# Side chains at the interface of a minibinder and a Brevibacterium metallopeptidase

The target is a metallopeptidase family protein from Brevibacterium, possibly a single domain of it.

Target sequence: MSPSRRHDRHGRTPQLFRAPVPAQRTRTEAFALLAARLFADIRARVDGELDDVVLTIDDVPPADAGLELGRVLQATPAAPATLVLHRLPIADRCLDEMELADLVADVLADQAALLSGLDPDDLRPR

Starting binder: SNIIYDALREISKRLLNGEMEEYLTEDVIEELYRIYIKSAKDMSEEQAAEIQRLIQELFEKLRQ

Predicted starting complex, target first:
């Protein structure tokens, strides 16, 4: 936790138990926030068609999948349709945060197009 | 005789077994994966699948 500057430590609410000093966002968490923002942008371009779709981040692909960047899991009676991003193969292709955001957006657009039947070019950022 | 595969497997298994716990960090696991990516072409499909499973297990252990 990175609290704002504290002027009066004696008068504030006690710090919660089990708050470790290095409780900062992992790279997986940061990637998930980026992906969620980009997927929200895609959802905003369509009329509710993707509202029930789950976005999931895995650090690596399944053992038998090689180095693929993600997967689309179709809905079943037991689970909603799911877009899976494989963080490390994606990140390895990128030199900086701009390339990362671009590639994540492209992968999400392609995946969303597969689920919705829409044109992926209509789902990519402008 | 794939030295990189042997090293990745051994380091991963020791970390999973609780050895060298101070090295079970996001930076180390990601570096193991980068080494794997560069070396995967020199591994059999079985070897590559094993390394990928081990790295997945390392991330799961890190989050416990």
């Amino acid at each position: 936790m990175s609290p704002s500057r504290r002027h009066d430590r004696h008068g504030r609410t006690p710090q919660l138990f089990r708050a470790p000093v290095p409780a900062q966002r992992t790279r997986t968490e940061a990637f998930a926030l980026l992906a969620a923002r980009l997927f929200a942008d895609i959802r905003a371009r369509v009329d509710g068609e993707l509202d029930d779709v789950v976005l999931t981040i895995d650090d690596v692909p399944p053992a038998d999948a090689g180095l693929e960047l993600g997967r689309v899991l179709q809905a079943t009676p037991a689970a909603p349709a799911t877009l899976v991003l494989h963080r490390l193969p994606i990140a390895d292709r990128c030199l900086d945060e701009m390339e990362l955001a671009d590639l994540v957006a492209d992968v999400l657009a392609d995946q969303a197009a597969l689920l919705s039947g829409l044109d992926p070019d209509d789902l990519r950022p402008r | 005789s794939n030295i990189i595969y042997d090293a990745l497997r051994e380091i991963s298994k020791r970390l999973l077994n609780g050895e060298m716990e101070e090295y079970l960090t996001e930076d180390v696991i990601e570096e193991l994966y980068r080494i794997y990516i560069k070396s995967a072409k020199d591994m059999s499909e079985e070897q590559a699948a094993e390394i990928q499973r081990l790295i997945q297990e390392l991330f799961e252990k890190l989050r416990q």

None of these binders has been made or tested, so every structure and binding effect is a prediction.

## The charged patch and the neighboring loop

Step 1, E26H+R53L, comes out behind the starting design in the prediction. In helix 2, binder Glu26 forms a salt bridge with target Arg27 and hydrogen bonds to the backbone of target Arg27 and Thr28. In helix 3, binder Arg53 only grazes target Ala63. The variant cannot be placed reliably, and the lost acid is the likelier cause. The starting design stays the parent, the best design so far, on which each step builds.

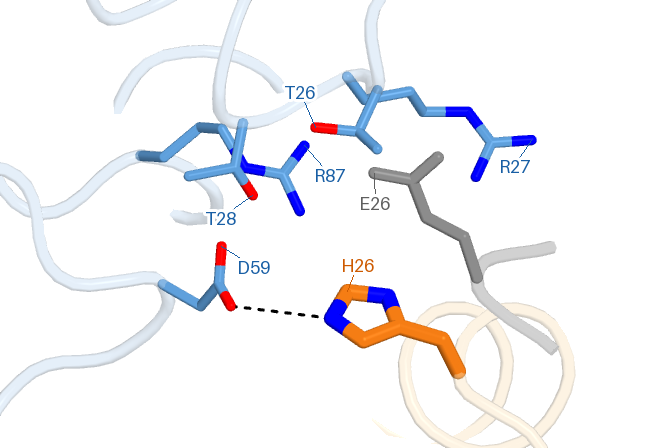
E26H near target Arg27 and Thr28, with the old side chain gray, the new one orange and target residues blue. Each close-up shows one of several predicted models, with close polar atoms joined by dashes; the text counts only contacts that most of the models share.

Step 2, R63E, is expected to give a weaker binder. Arg63, at the end of binder helix 3, hydrogen bonds to target Thr28 and pairs with target Asp59. Glutamate loses both interactions and puts a negative charge beside that aspartate, probably turning attraction into repulsion.

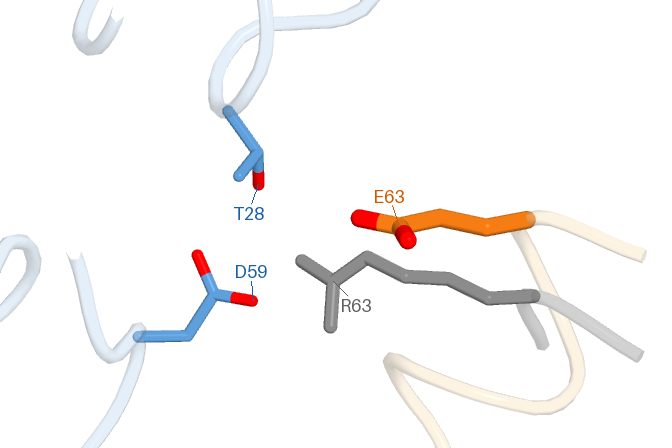
R63E beside target Thr28 and Asp59.

In step 3, D27K+I37L falls behind in the prediction. Binder Asp27 has a salt bridge to target Arg27, whereas lysine finds no lasting partner. Farther along helix 2, leucine meets target Leu67 and Asp92 just as isoleucine does. The charge reversal thus looks more costly, although it is not tried alone.

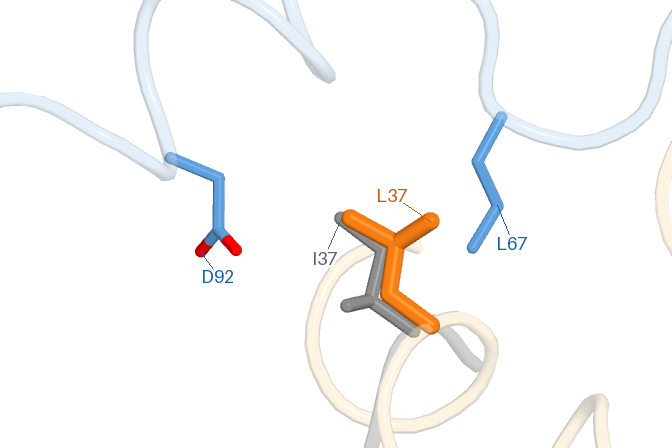
I37L with target Leu67 and Asp92.

Step 4, E26A+Q52E, is expected to bind much more weakly, and the model finds no dependable placement. Alanine removes the acid facing target Arg27. Gln52, in binder helix 3, lies against target Pro61 and Ala63 and hydrogen bonds to the backbone of target Pro62 and Gly66. Glutamate has a similar shape but lacks the amide that can donate hydrogen bonds. Either loss could matter.

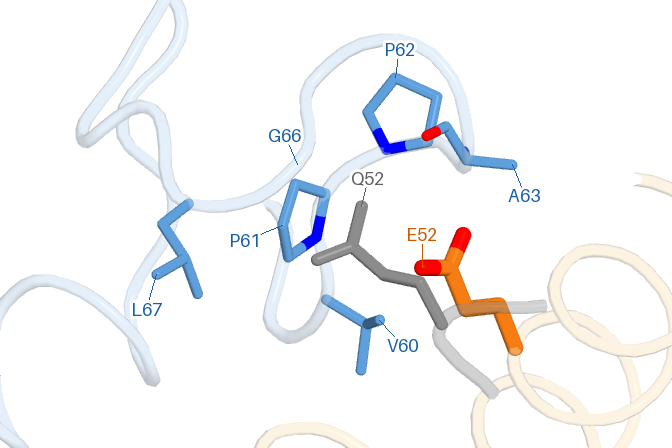
Q52E at the target loop that includes Pro61, Pro62, Ala63 and Gly66.

## Helix 2 and its surroundings

With K38R+S39A, step 5 comes out ahead in the prediction and becomes the parent. Neither original helix 2 residue has a stable contact with the target. Ala39 has none either, but binder Arg38 forms a salt bridge with target Asp92. That bridge may explain the gain, as may alanine's greater preference for a helix.

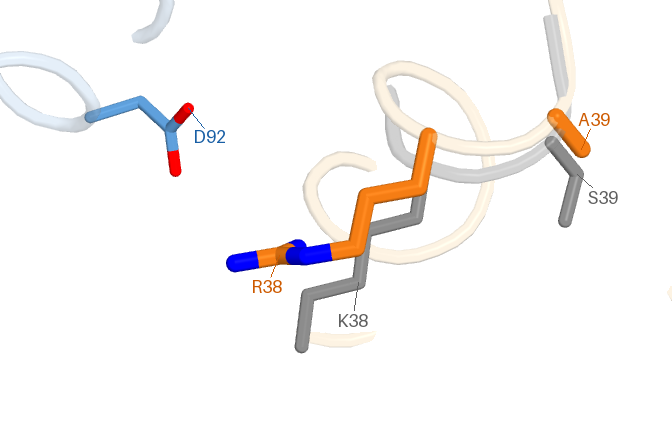
K38R+S39A with target Asp92.

Step 6, A40I, is expected to make a much stronger binder and is carried forward. Alanine here in helix 2 makes no lasting contact, while the larger isoleucine reaches target Leu67. Binder Tyr33 now touches that leucine too. The substitution probably completes a small hydrophobic cluster, shielding nonpolar surface from water.

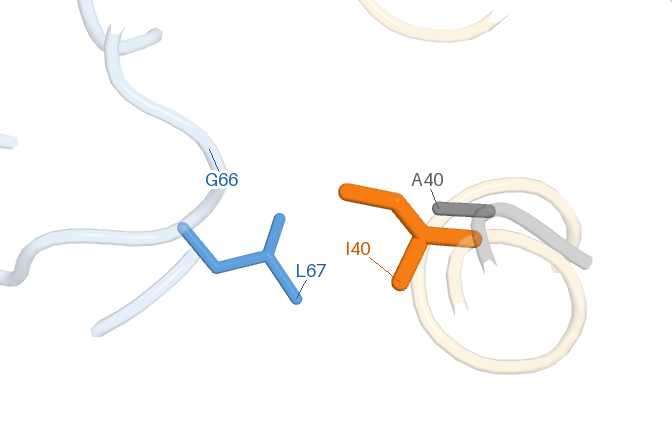
A40I next to target Gly66 and Leu67.

For step 7, L24F+I29V, the prediction puts the variant far behind the parent. Binder position 24, in a loop, and position 29, in helix 2, have no regular contact with the target before or after. Binder Tyr33 loses target Leu67, but the contacts explain little of so large a drop. The binder's own core may be disturbed.

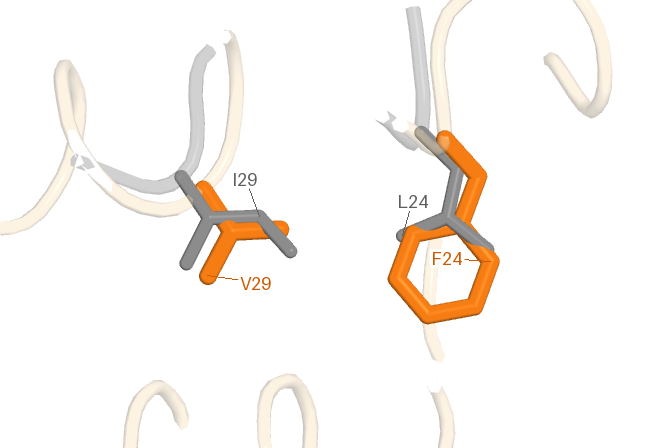
L24F+I29V, with no target residue near enough to draw.

## Around target Arg27, Asp59 and Val60

A much weaker binder is expected from step 8, A48M+R63Y. Binder Tyr63 keeps a hydrogen bond to target Thr28 and touches target Thr26, but cannot form arginine's salt bridge with target Asp59. Binder Met48, in helix 3, lacks alanine's light touch on target Ala63, and binder Gln52 loses its packing against the target loop. The result fits a need for positive charge at binder position 63, though the methionine may share responsibility.

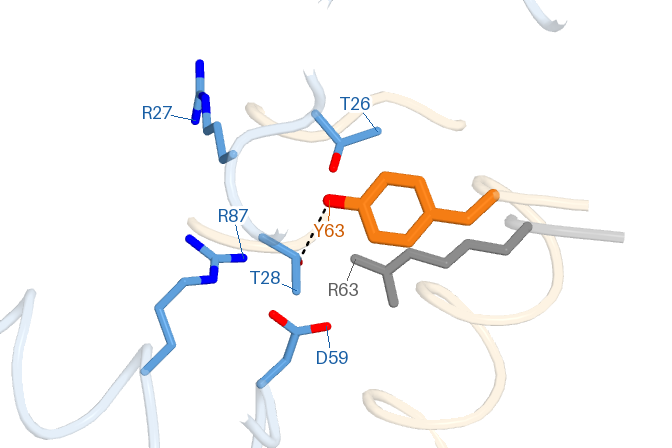
R63Y among target Thr26, Thr28, Asp59 and Arg87.

Step 9, E26Y, comes out far behind in the prediction. Tyrosine gives up the salt bridge and backbone hydrogen bond to target Arg27, resting instead against target Gln24 as the binder shifts. This single substitution supports what steps 1 and 4 suggest: the glutamate helps hold the binder in position.

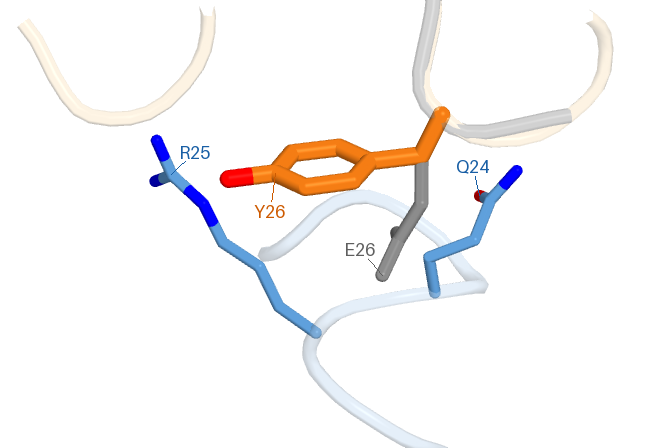
E26Y near target Gln24 and Arg25, with the old binder overlaid on the new pose.

Step 10, Q52K, is likewise expected to be a much weaker binder. Lysine lies against target Val60 and loses glutamine's hydrogen bonds to target Pro62 and Gly66. The binder moves, and its Tyr33 leaves target Leu67 and Pro89. A new salt bridge from binder Arg34 to target Asp92 does not compensate. Lysine can donate hydrogen bonds, so the amide's geometry and neutrality probably matter too.

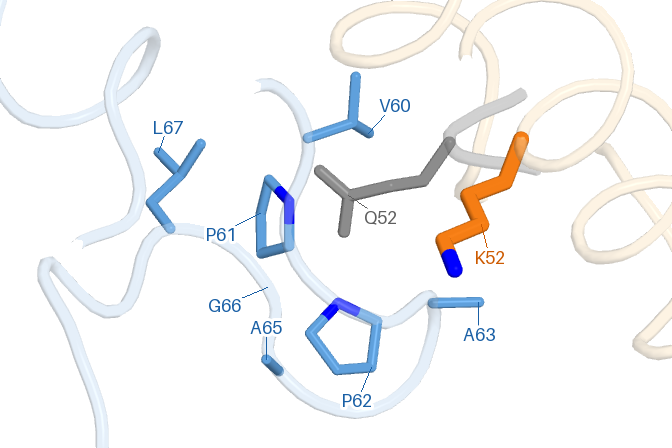
Q52K beside target Val60, Pro61, Pro62 and Gly66.

In step 11, I55Q leaves the design behind in the prediction. Both side chains, in binder helix 3, only brush target Val60, so the contacts offer little explanation. A nonpolar residue may better suit this partly sheltered position.

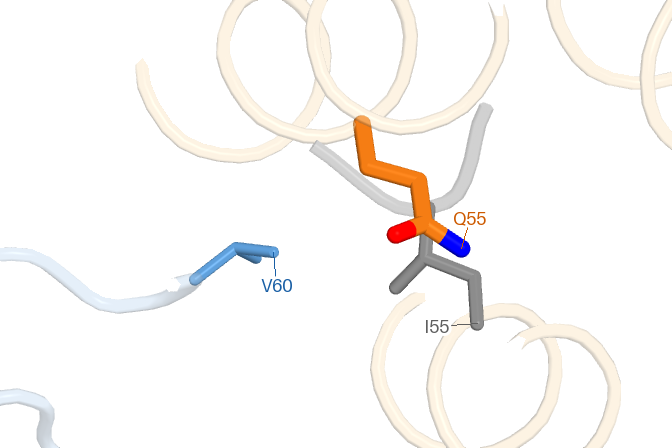
I55Q near target Val60.

## Both helices across the interface

Step 12, I37Y+I55F, is expected to be a stronger binder and becomes the parent. Binder Tyr37 keeps isoleucine's contacts with target Leu67 and Asp92, and binder Phe55 still only skims target Val60. Binder Ile40 gains contact with target Gly66. The larger rings may make the fit snugger, but neither can be credited separately.

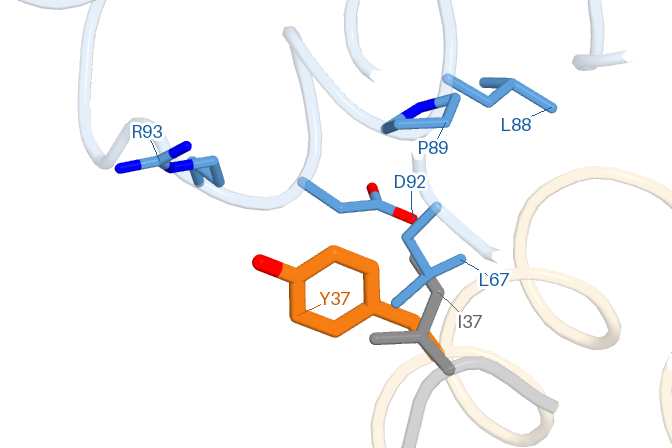
I37Y with target Leu67, Pro89 and Asp92.

E30A, in step 13, finishes far behind in the prediction. From helix 2, binder Glu30 bridges target Arg27 and Arg87 while leaning on target Leu88. Alanine loses the salt bridges and scarcely reaches the leucine. Binder Glu26 picks up target Arg87, but apparently cannot replace an acid placed between the arginines.

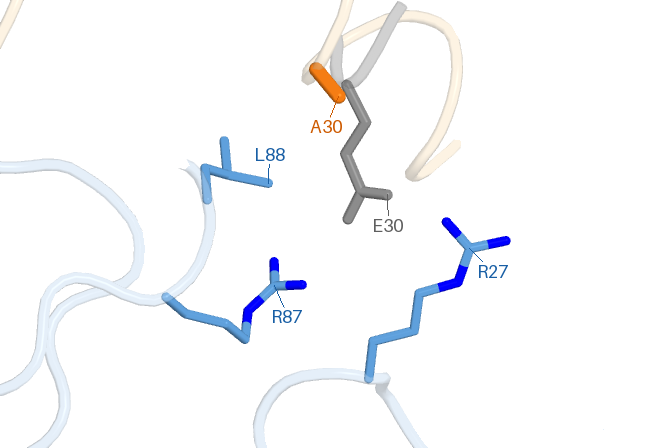
E30A facing target Arg27, Arg87 and Leu88.

Step 14, Q52H, is expected to weaken binding greatly, and its placement on the target is uncertain. Histidine is polar, but its rigid ring probably cannot reproduce glutamine's hydrogen bonds to the backbone of target Pro62 and Gly66.

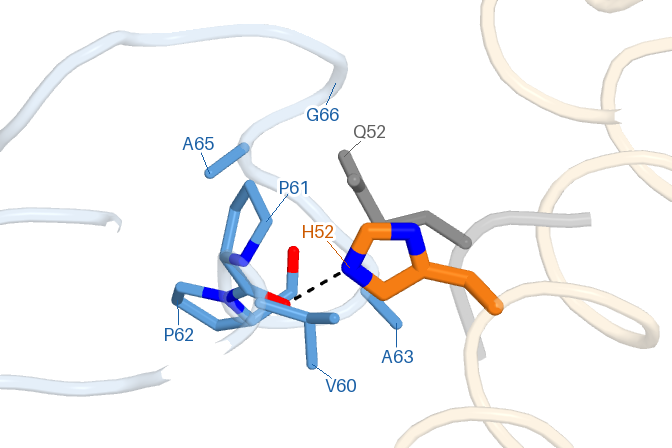
Q52H at target Pro61, Pro62, Ala63 and Gly66.

In step 15, E30D+F55W comes out far behind in the prediction. Binder Asp30 retains the contacts with target Arg27, Arg87 and Leu88, and binder Trp55 remains marginal to target Val60. Binder Ile40 loses target Gly66, but the contacts hardly account for the drop. The shorter acid may strain the fit, or tryptophan may be too bulky.

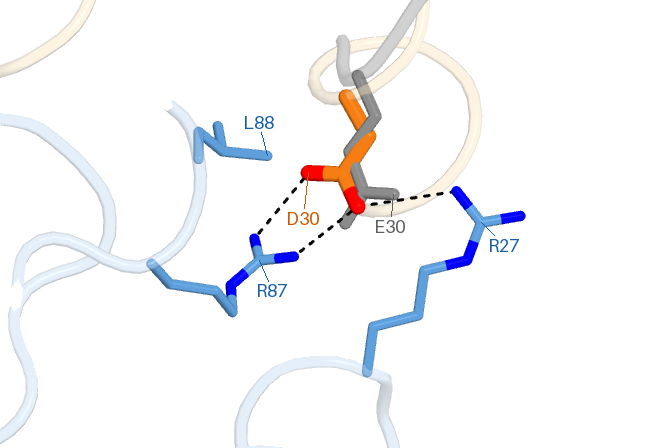
E30D with target Arg27, Arg87 and Leu88.

Step 16, D27W+F59E, is expected to be a far weaker binder, with no trustworthy bound arrangement. Tryptophan removes a salt bridge to target Arg27. Binder Phe59, in helix 3, covers target Asp59, Val60 and Leu88, so glutamate would bring a charge against nonpolar groups and another acid. Both changes are plausible causes.

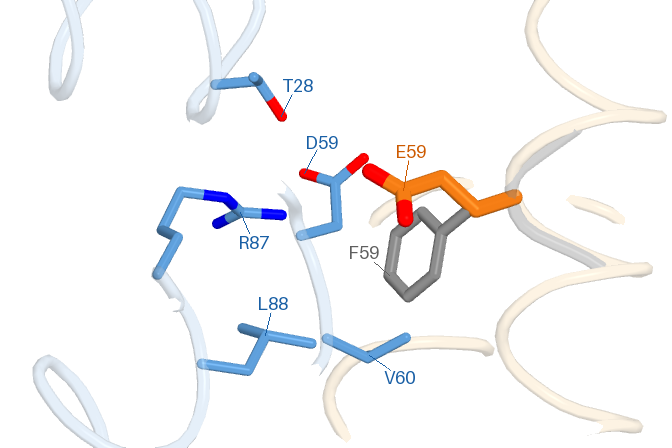
F59E near target Asp59, Val60 and Leu88, with the variant overlaid on the earlier design's pose.

Step 17, I40M+F55M, lands far behind in the prediction. Binder Met40 leaves target Gly66 and Leu67 and only grazes target Ala63, while binder Met55 has little contact with target Val60, like phenylalanine. Binder Tyr33 also loses target Leu67. The cluster from step 6 seems to come apart, perhaps because flexible methionine fits less well than branched isoleucine.

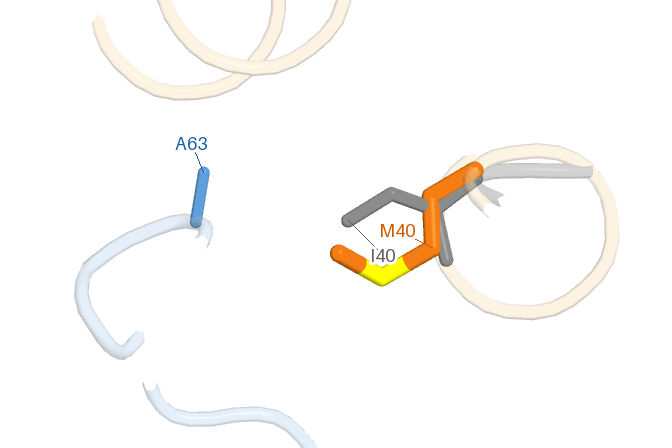
I40M near target Ala63, with the old binder overlaid on the new pose.

## What the target asks of a binder

The best design is that of step 12, carrying I37Y+K38R+S39A+A40I+I55F. It is expected to be a much stronger binder than the starting design, and its interface is modelled with confidence.

Final binder: SNIIYDALREISKRLLNGEMEEYLTEDVIEELYRIYYRAIKDMSEEQAAEIQRLFQELFEKLRQ

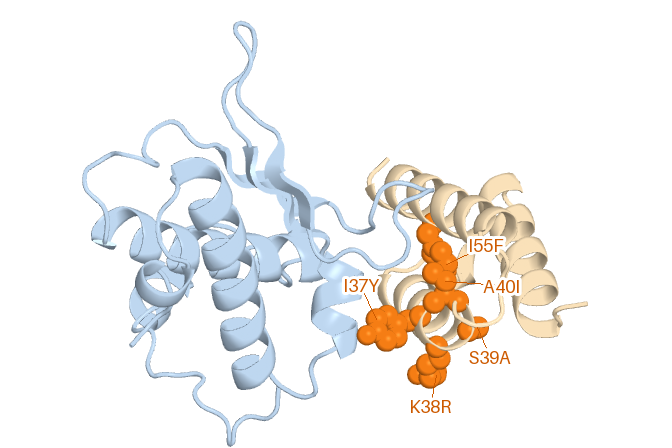
The final complex, with the target pale blue, the binder pale orange and side chains that differ from the start as orange spheres.

The predictions favor acids on binder helix 2 facing target Arg27 and Arg87: Glu26 and Glu30 most clearly, and probably Asp27. They favor binder Arg63 opposite target Asp59, and binder Gln52, whose neutral amide meets the target loop's backbone.

They also favor nonpolar cover over target Val60, Leu67 and Leu88, supplied by binder Tyr33, Phe59 and Ile40, the last being the clearest single gain. Binder Tyr37 with Phe55, and Arg38 with Ala39, are supported only as pairs, and the Arg38 salt bridge is not a steady feature of the final model.

The predictions argue against removing or reversing the paired charges, replacing binder Gln52, or making binder position 55 polar. Even conservative swaps, and changes away from the interface, can carry a large predicted cost.